A flat, greasy patch on a protein is easy to cover and hard to cover well when acids surround it. The PqqD family protein from an Acidobacteriota bacterium poses this problem. Its site offers proline, phenylalanine, leucine and alanine, which reward close nonpolar packing, but also several aspartates and glutamates, which lose out if a binder buries them without a partner. The binder, a nanobody, must do both jobs with three short loops, CDR1, CDR2 and CDR3.

Every structure and every outcome here is computed by a structure prediction model, and none has been measured in an assay. Whether any of these designs really binds is unknown.

The target chain reads: MSAPQPVVESVRPAQNPLAAWREMEGVVVVISPEDSVLHELNPTAGFIWKHATGERSMEQIAQLLALEFDVDFRTALADTHELVKDLVQKNLLHIRSGSPAEVSRG

The starting nanobody, our first baseline, reads: QVQLVESGGGLVQAEGSLRLSCLVSGDLFNYGALGWYRQAPGKQREFVARIFKNGTTYYADSVRGRFTISKDNSKKTLYLQMGSLQPEDTAVYYCRLEALRSYWGQGTQVTVSS

The predicted pose of the binder on its target:
């Protein structure tokens, strides 16, 4: 490449700070700040939610998920991406602006 | 793909014991948590117990101290040991694999008579 291409920024999902939540019986319950609707996250989704602190890329979260649940990384990454997309749409996660990604596309 | 088959249900007298089994076929036995849910006639399905790959367990308050969830990785089987059974424990019991998608068994009937 004779000219640099924009580097795809690392997506770093972060819990919406206005969304109250707690863990109950191994599931996470999150309350939407806009309408007080309860969202129940099953244990796999709750794990992703708890690690979406704005400090981790989706790849890093997927690595933790794969280790915790003994699932291959490709499956863990696809699941992480799907959940993050869903929760961003519901305004429960926000995407934090980050530095250019160093992680391989996967 | 993934199939969950419960067994071990039946009729038991109050204060009795029963052990449920759930055979998990497919590749996902260790992905997500494994759990038991139950549904009494006319009621919503409710959580009973959950076990993670690392052995951590959770129980609904109504069964804590009476039920024990466990699993055997080599047999791909989830268990629920139910003790001190009461008539309110009467329900269809469902095995669940709780990955990002949930997979459910067809259920096994437990009936506790007084």
């Amino acid at each position: 490449m004779s000219a640099p291409q924009p580097v795809v920024e690392s997506v770093r999902p972060a819990q919406n700070p206005l969304a109250a939540w707690r863990e109950m019986e191994g599931v996470v319950v999150v309350i939407s700040p806009e309408d007080s609707v309860l969202h129940e996250l099953n244990p796999t989704a709750g794990f992703i939610w708890k690690h979406a602190t704005g400090e981790r890329s989706m790849e890093q979260i997927a690595q933790l998920l794969a280790l915790e649940f003994d699932v291959d990384f490709r499956t863990a990454l696809a699941d992480t991406h799907e959940l993050v997309k869903d929760l961003v749409q519901k305004n429960l996660l926000h995407i934090r602006s980050g530095s250019p990604a160093e992680v391989s596309r996967g | 793909q993934v199939q969950l088959v419960e067994s071990g249900g039946g009729l038991v007298q109050a204060e009795g014991s029963l052990r449920l089994s759930c055979l998990v076929s497919g590749d996902l036995f260790n992905y997500g948590a494994l759990g038991w849910y139950r549904q009494a006639p006319g009621k919503q399905r409710e959580f009973v117990a959950r076990i993670f790959k690392n052995g951590t367990t959770y129980y609904a308050d109504s069964v804590r101290g009476r039920f024990t969830i466990s699993k055997d990785n080599s047999k791909k089987t989830l268990y629920l040991q139910m003790g001190s059974l009461q008539p309110e424990d009467t329900a269809v019991y469902y095995c669940r694999l709780e990955a990002l998608r949930s997979y459910w068994g067809q259920g096994t009937q437990v009936t506790v008579s007084s």

Residues are numbered sequentially along each chain, not by an antibody scheme. On the target, Pro43, Thr44, Ala45, Leu67, Glu68, Asp79, Glu82 and Leu83 lie in helices, Val27 in a strand, and Glu25, Gly26, Asn42, Phe69 and Asp70 in loops. In the starting model, the binder's CDR1 brings Tyr31 to the target's Thr44, Phe69, Val71 and Asp79, with a hydrogen bond to Asp79, and sets Ala33 against Pro43. From CDR2, Arg50 hydrogen-bonds to the backbone of the target's Glu25, Phe52 covers Pro43, and Tyr58 rests on Glu25 and Gly26. From CDR3, Leu100 reaches Ala45, Asp79, Glu82 and Leu83, while the backbones of Glu98, Ala99 and Leu100 hydrogen-bond to Thr44 or Asn42.

Each candidate below makes one replacement in the baseline, which is the best design so far by prediction.

## Candidate 1: glycine 32 to leucine

Replacing glycine 32 with leucine is likely a setback, so the starting design remains the baseline. Gly32 sits in CDR1, only just touching the target's Thr44 and Phe69. With leucine there, the model finds no reliable placement for the binder, so there are no new contacts to interpret. A plausible reason is size: leucine puts a bulky side chain where glycine has none.

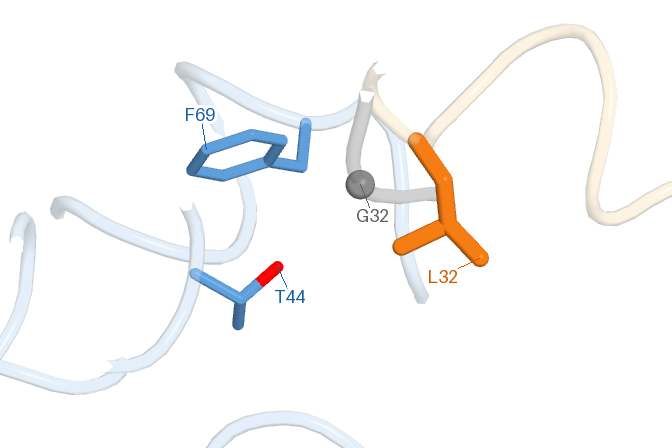
Glycine 32 to leucine, laid onto the earlier design's pose, with the old residue in gray, the new side chain in orange and the target's Thr44 and Phe69 in blue. These views use one predicted model apiece and draw its polar contacts as dashes; the description keeps to bonds found in a majority of the models.

## Candidate 2: tyrosine 31 to histidine

The tyrosine 31 to histidine variant's affinity probably rises far above the running best, and it becomes the new baseline. Tyr31, in CDR1, lay across the target's Thr44, Phe69, Val71 and Asp79 and hydrogen-bonded to Asp79. His31 instead hydrogen-bonds to the backbone of the target's Asp70 and packs against Asp70 and Val71. Nearby, the binder's Asn30 gains a backbone-to-backbone hydrogen bond with Asp70, and Phe52 and Lys53 now reach Phe69. The gain may come from these neighbors, since histidine itself touches fewer target residues than tyrosine did.

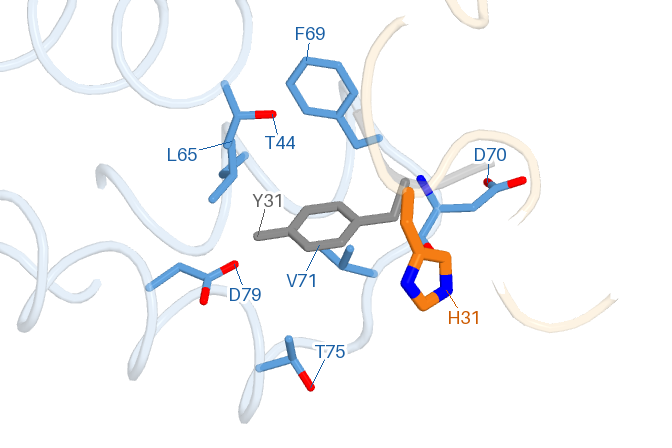
Tyrosine 31 to histidine, with the target's Thr44, Leu65, Phe69, Asp70, Val71, Thr75 and Asp79.

## Candidate 3: histidine 31 to leucine

Once histidine 31 is replaced with leucine, the interaction between this binder and the target is expected to weaken greatly. The histidine baseline stands. His31 was hydrogen-bonded to the backbone of the target's Asp70 and packed on Asp70 and Val71; with Leu31 the model gives no dependable pose. Leucine is greasy and cannot hydrogen-bond through its side chain, and a greasy group may sit poorly beside a charged aspartate.

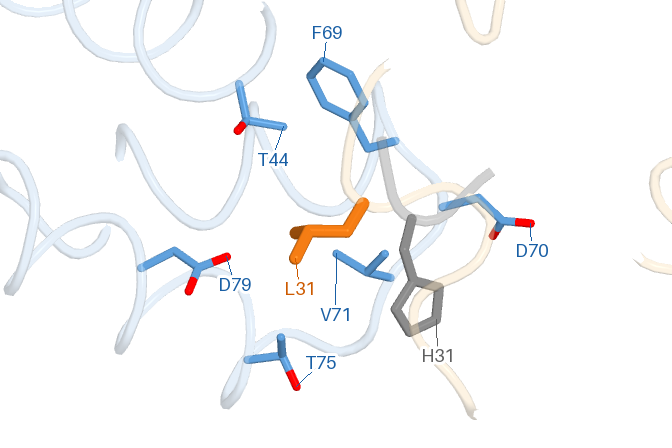
Histidine 31 to leucine, with the target's Thr44, Phe69, Asp70, Val71, Thr75 and Asp79.

## Candidate 4: arginine 50 to proline

Replacing arginine 50 with proline is likely a severe setback, and the baseline does not change. Arg50, in CDR2, uses its side chain to hydrogen-bond to the backbone of the target's Glu25 and also packs on Pro43. With Pro50 no trustworthy pose emerges. Proline's side chain has neither a charge nor a hydrogen-bonding group, which probably leaves this acidic corner of the target without a partner.

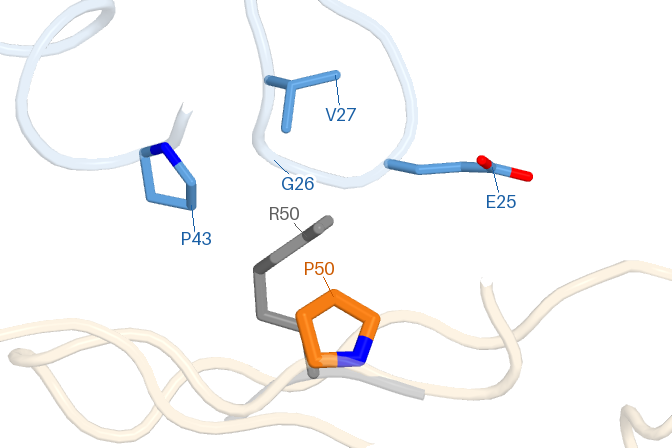
Arginine 50 to proline, laid onto the earlier design's pose, with the target's Glu25, Gly26, Val27 and Pro43.

## Candidate 5: phenylalanine 52 to tyrosine

The phenylalanine 52 to tyrosine variant's affinity probably sinks far below the running best, so phenylalanine stays. Phe52, in CDR2, packs on the target's Gly26, Pro43 and Phe69, a largely nonpolar setting. Tyrosine keeps the aromatic ring and adds a hydroxyl, yet the model can no longer place the binder with any certainty. The likely culprit is that hydroxyl, a polar group introduced where the surroundings offer mostly greasy surface.

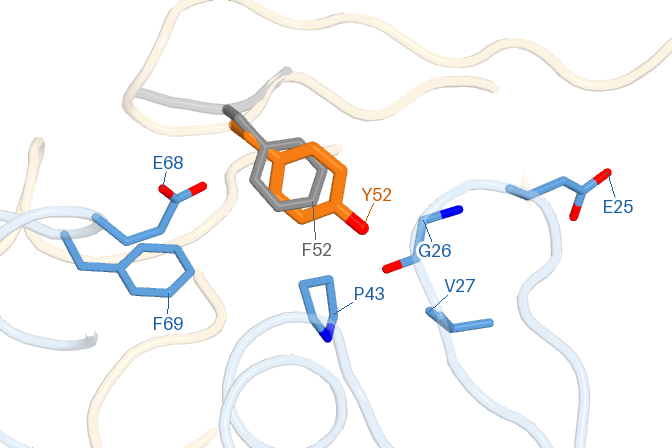
Phenylalanine 52 to tyrosine, laid onto the earlier design's pose, with the target's Glu25, Gly26, Val27, Pro43, Glu68 and Phe69.

## Candidate 6: glutamate 98 to serine

Once glutamate 98 is replaced with serine, the interaction between this binder and the target is predicted to weaken sharply. The baseline keeps its glutamate. Glu98, in CDR3, packs on the target's Pro43, and its backbone hydrogen-bonds to Thr44. With Ser98 the predicted pose is unreliable. Serine has a backbone too, so that hydrogen bond is not ruled out in principle; the shorter side chain, which can cover less of Pro43, is a more likely cause.

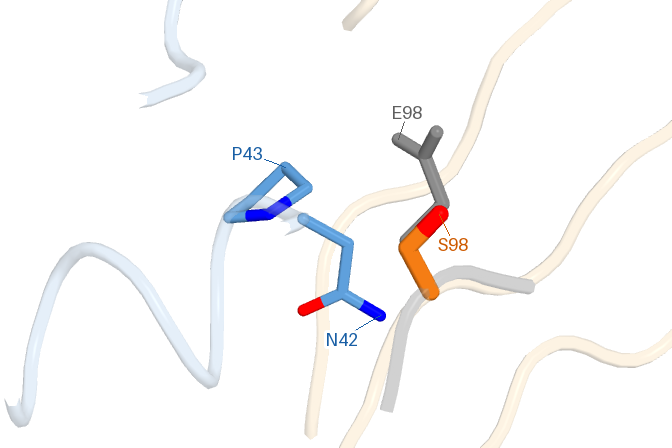
Glutamate 98 to serine, laid onto the earlier design's pose, with the target's Asn42 and Pro43.

## Candidate 7: leucine 28 to arginine

Replacing leucine 28 with arginine is likely an improvement, and the arginine variant becomes the baseline. Residue 28 belongs to CDR1 but makes no lasting contact with the target, either as leucine or as arginine. The contacts therefore do not explain the gain. It is tempting to credit arginine's positive charge, given the acids on this target, but nothing in the modelled interface shows that charge at work.

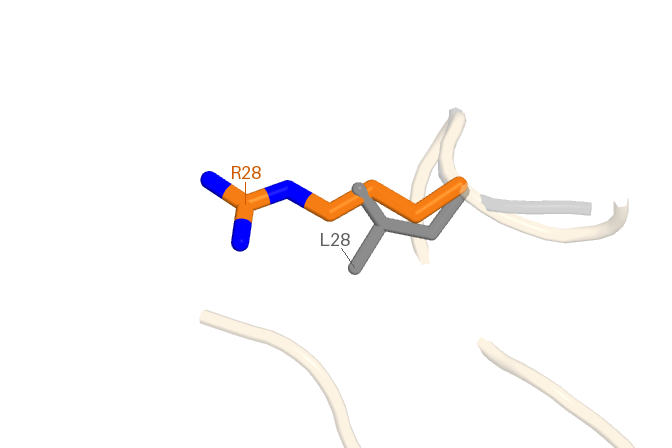
Leucine 28 to arginine, where no target residue is close enough to be drawn.

## Candidate 8: arginine 28 to phenylalanine

The arginine 28 to phenylalanine variant's affinity probably stays level with the running best, and arginine is kept. Neither side chain makes a steady contact with the target. The comparison is instructive all the same: a large, uncharged aromatic does about as well here as a positive charge, so charge is probably not essential at this position.

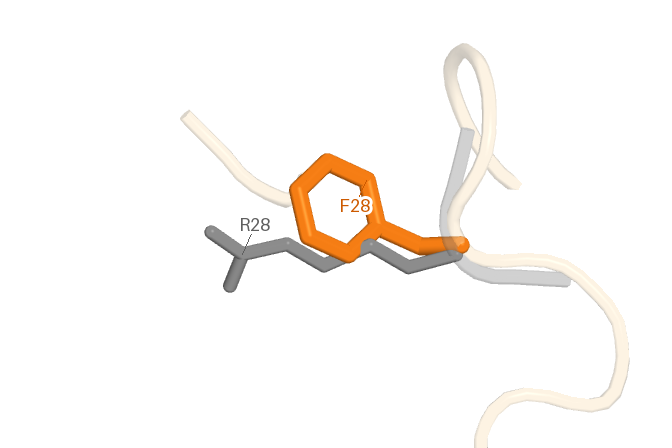
Arginine 28 to phenylalanine, where no target residue is close enough to be drawn.

## Candidate 9: glycine 32 to histidine

Once glycine 32 is replaced with histidine, the interaction between this binder and the target is expected to weaken greatly, so glycine remains in the baseline. On paper the new residue looks busy: His32 hydrogen-bonds to the target's Thr44 and packs on Phe69, which Gly32 scarcely met. Its neighbors pay for it. His31 shifts its hydrogen bond to the backbone of Phe69, Asn30 loses its packing on Asp70, Phe52 leaves Phe69, and Leu100 leaves Thr44. The added bulk probably displaces contacts worth more than those it brings.

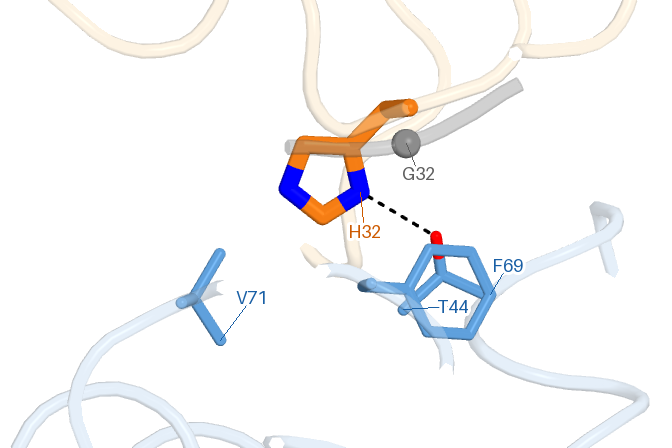
Glycine 32 to histidine, with the target's Thr44, Phe69 and Val71.

## Candidate 10: alanine 33 to serine

Replacing alanine 33 with serine is likely a setback, and the baseline holds. Ala33, in CDR1, packs on the target's Pro43, and Ser33 does the same, so the list of contacts does not account for the loss. The two side chains are close in size, which points to polarity: a hydroxyl against proline may be less welcome than a plain methyl group.

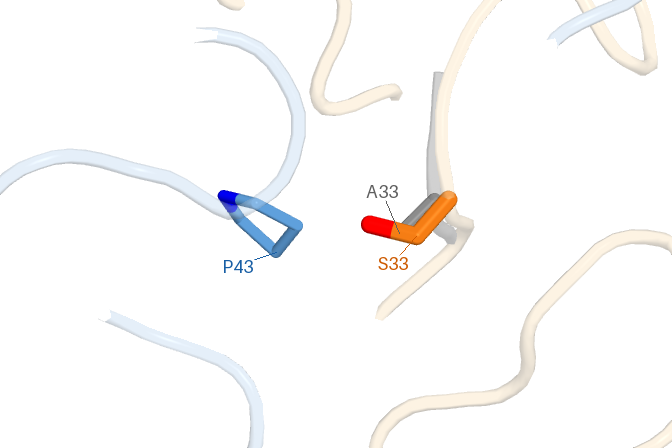
Alanine 33 to serine, with the target's Pro43.

## Candidate 11: histidine 31 to tyrosine

The histidine 31 to tyrosine variant's affinity probably sinks far below the running best, and histidine stays. This restores the starting residue, now in a binder that carries Arg28. Tyr31 again spreads over the target, packing on Thr44, Leu65, Phe69, Val71 and Asp79 and hydrogen-bonding to Asp79. In exchange, the histidine's bond to the backbone of Asp70 goes, and Phe52 loses its packing on Phe69. The large ring may be crowding its neighbor, so that more contacts at position 31 add up to a poorer interface.

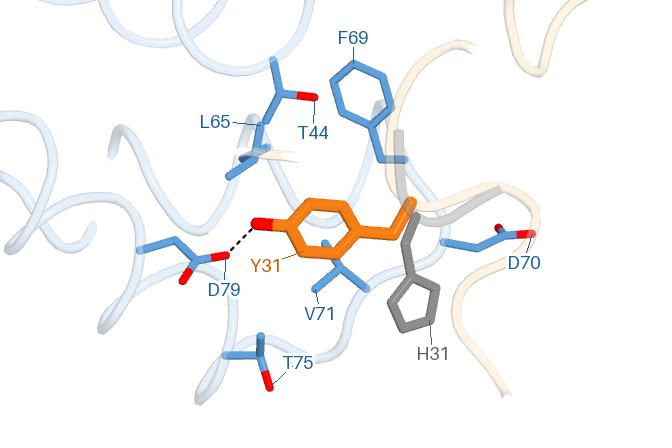
Histidine 31 to tyrosine, with the target's Thr44, Leu65, Phe69, Asp70, Val71, Thr75 and Asp79.

## Candidate 12: histidine 31 to glycine

Once histidine 31 is replaced with glycine, the interaction between this binder and the target is predicted to strengthen, and the glycine variant becomes the baseline. His31 had hydrogen-bonded to the backbone of the target's Asp70 and packed on Val71. Gly31 gives up both and merely grazes Phe69 and Asp70. No new contact explains the gain. One reading is that this spot favors having little side chain at all, which also fits the poor showing of bulky tyrosine and leucine.

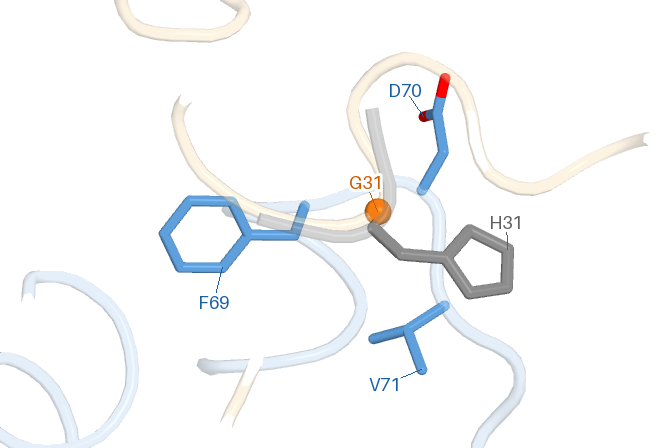
Histidine 31 to glycine, with the target's Phe69, Asp70 and Val71.

## Candidate 13: serine 102 to lysine

Replacing serine 102 with lysine is likely a severe setback, leaving the baseline as it was. Ser102, in CDR3, hydrogen-bonds to the target's Asn42. Lys102 settles into no stable contact, and the binder's Leu100 loses its packing on Glu82. Lysine's length and charge probably suit this place less well than a small polar group.

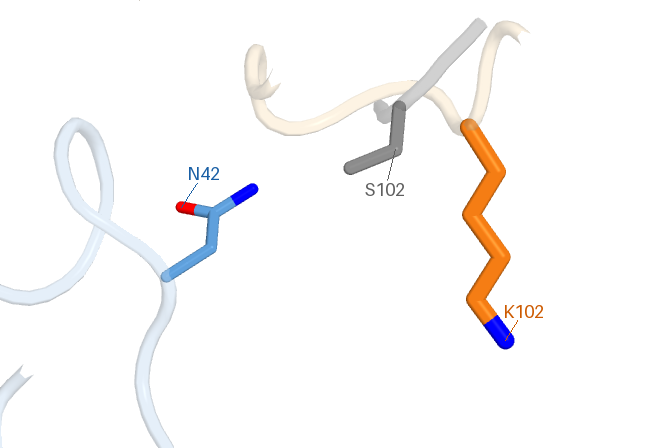
Serine 102 to lysine, with the target's Asn42.

## Candidate 14: alanine 33 to isoleucine

The alanine 33 to isoleucine variant's affinity probably sinks far below the running best, so alanine is retained. Ala33 packs on the target's Pro43; with Ile33 the model offers no firm pose. Isoleucine is nonpolar, as this neighborhood would seem to like, but it is much larger. The space facing Pro43 is probably too tight for it.

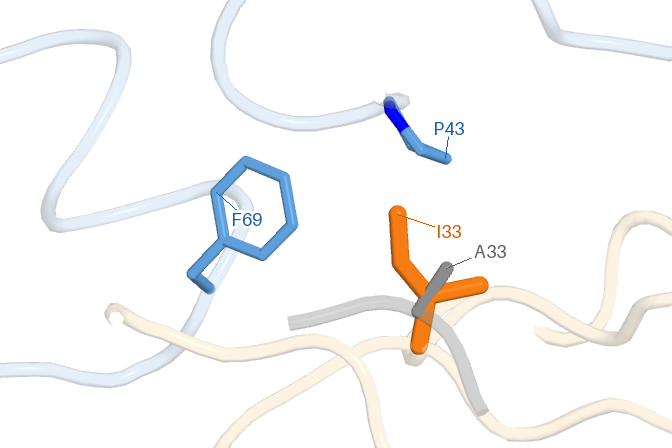
Alanine 33 to isoleucine, with the target's Pro43 and Phe69.

## Candidate 15: alanine 99 to serine

Once alanine 99 is replaced with serine, the interaction between this binder and the target is expected to persist essentially unaltered, and the baseline keeps alanine. Residue 99, in CDR3, hydrogen-bonds to the target's Asn42 through its backbone, and it does so with either side chain. That probably explains the indifference, since the replacement leaves the contributing part of the residue in place.

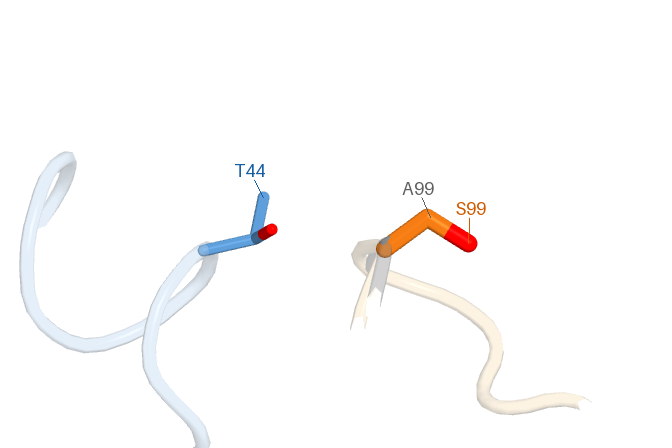
Alanine 99 to serine, with the target's Thr44.

## Candidate 16: tyrosine 59 to arginine

Replacing tyrosine 59 with arginine is likely a wash, and tyrosine is kept. Residue 59, at the CDR2 end of the interface, makes only marginal contact with the target's Glu25 before and after. An arginine near a glutamate might be expected to form a salt bridge, but none appears in the model. The side chain is probably too peripheral to matter much.

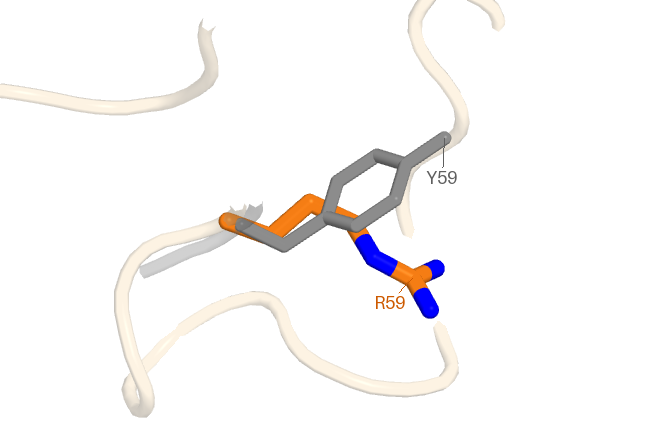
Tyrosine 59 to arginine, where no target residue is close enough to be drawn.

## Candidate 17: lysine 53 to tryptophan

The lysine 53 to tryptophan variant's affinity probably sinks far below the running best, so lysine stays in the baseline. Lys53, in CDR2, does several things at once: it forms a salt bridge with the target's Asp70, hydrogen-bonds to the backbone of Leu67, and packs on Phe69 and Asp70. Trp53 only brushes Glu68 and Phe69. Further losses follow, as Phe52 leaves Phe69, Leu100 leaves Glu82, and Ser102 drops its hydrogen bond to Asn42. Tryptophan has no positive charge to answer Asp70, which is probably a large part of the problem.

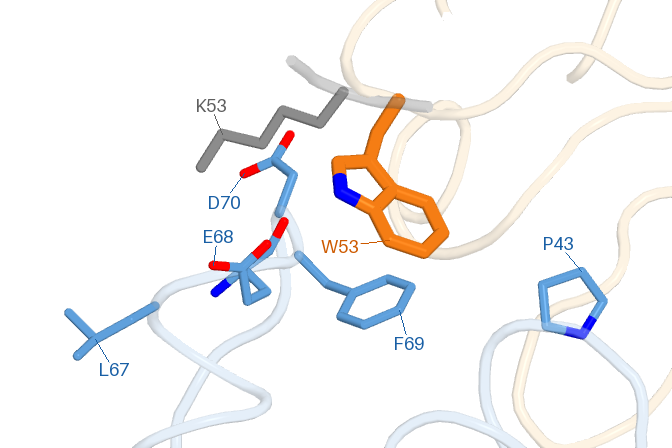
Lysine 53 to tryptophan, with the target's Pro43, Leu67, Glu68, Phe69 and Asp70.

## Candidate 18: arginine 50 to glutamate

Once arginine 50 is replaced with glutamate, the interaction between this binder and the target is predicted to weaken severely, and arginine remains. The baseline's Arg50 hydrogen-bonds to the backbone of the target's Glu25 and packs on Pro43. With Glu50 the model cannot settle on a pose. The replacement reverses the charge, and a negative side chain this close to Glu25 is probably repelled.

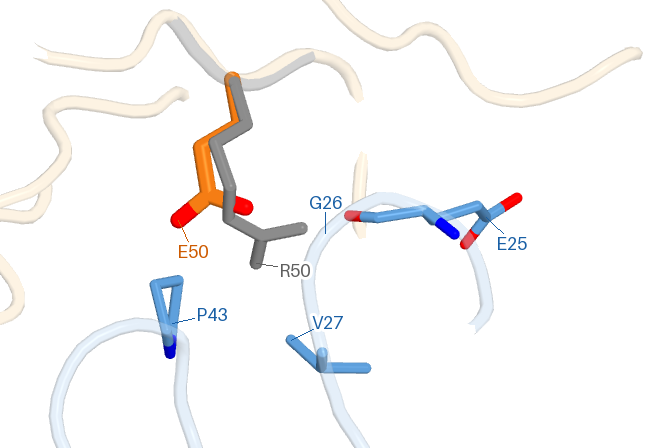
Arginine 50 to glutamate, laid onto the earlier design's pose, with the target's Glu25, Gly26, Val27 and Pro43.

## Candidate 19: aspartate 27 to arginine

Replacing aspartate 27 with arginine is likely a wash, and the baseline keeps aspartate. Residue 27, in CDR1, has no steady contact with the target in either form. Even a full reversal of charge makes little predicted difference, probably because the side chain lies too far from the target's acids.

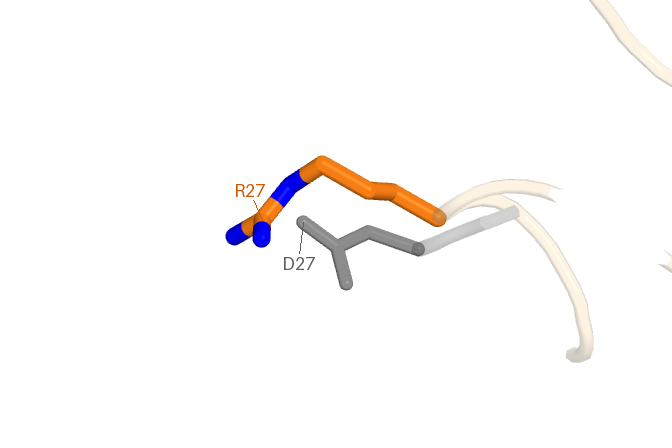
Aspartate 27 to arginine, where no target residue is close enough to be drawn.

## The best design

The overall best is the baseline set by histidine 31 to glycine. It differs from the start at two positions, with arginine for leucine at 28 and glycine for tyrosine at 31, and it is predicted to bind far better than the starting design. Its sequence reads: QVQLVESGGGLVQAEGSLRLSCLVSGDRFNGGALGWYRQAPGKQREFVARIFKNGTTYYADSVRGRFTISKDNSKKTLYLQMGSLQPEDTAVYYCRLEALRSYWGQGTQVTVSS

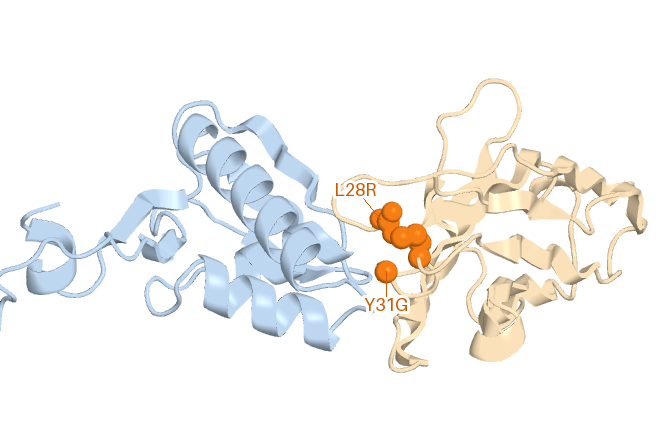
The whole final complex, with the target in pale blue, the binder in pale orange, and the side chains that differ from the start as orange spheres.

## What this target wants from a binder

The predictions favor a binder that matches the site's mixed character residue by residue. Two positive side chains in CDR2 carry much of the polar work. Position 50 favors arginine, which reaches the backbone of the target's Glu25; proline and glutamate both fare far worse. Position 53 favors lysine, which pairs with Asp70 and also reaches the backbone of Leu67; the one alternative tried, tryptophan, loses both interactions.

Between them, position 52 favors a purely nonpolar aromatic. Phenylalanine covers Gly26, Pro43 and Phe69, and even the extra hydroxyl of tyrosine is predicted to be costly. Position 33 favors something both small and nonpolar against Pro43: serine is worse, and isoleucine far worse.

In CDR1, the predictions favor restraint. Position 32 does best as glycine, since leucine and histidine both lose ground. At position 31, glycine is preferred to histidine, and histidine to tyrosine or leucine, so bulky, largely greasy side chains are best avoided there. More contact at one residue is no guarantee of a better interface.

In CDR3, glutamate at 98 and serine at 102 are favored over the single alternative tried at each, serine and lysine respectively. Position 99 tolerates alanine or serine, as its backbone makes the contact. Leu100 fills the greasy area around Ala45 and Leu83, but no replacement tests it directly.

Away from the contacts, positions 27 and 59 appear permissive. Position 28 favors arginine or phenylalanine over leucine, for reasons the modelled contacts do not reveal.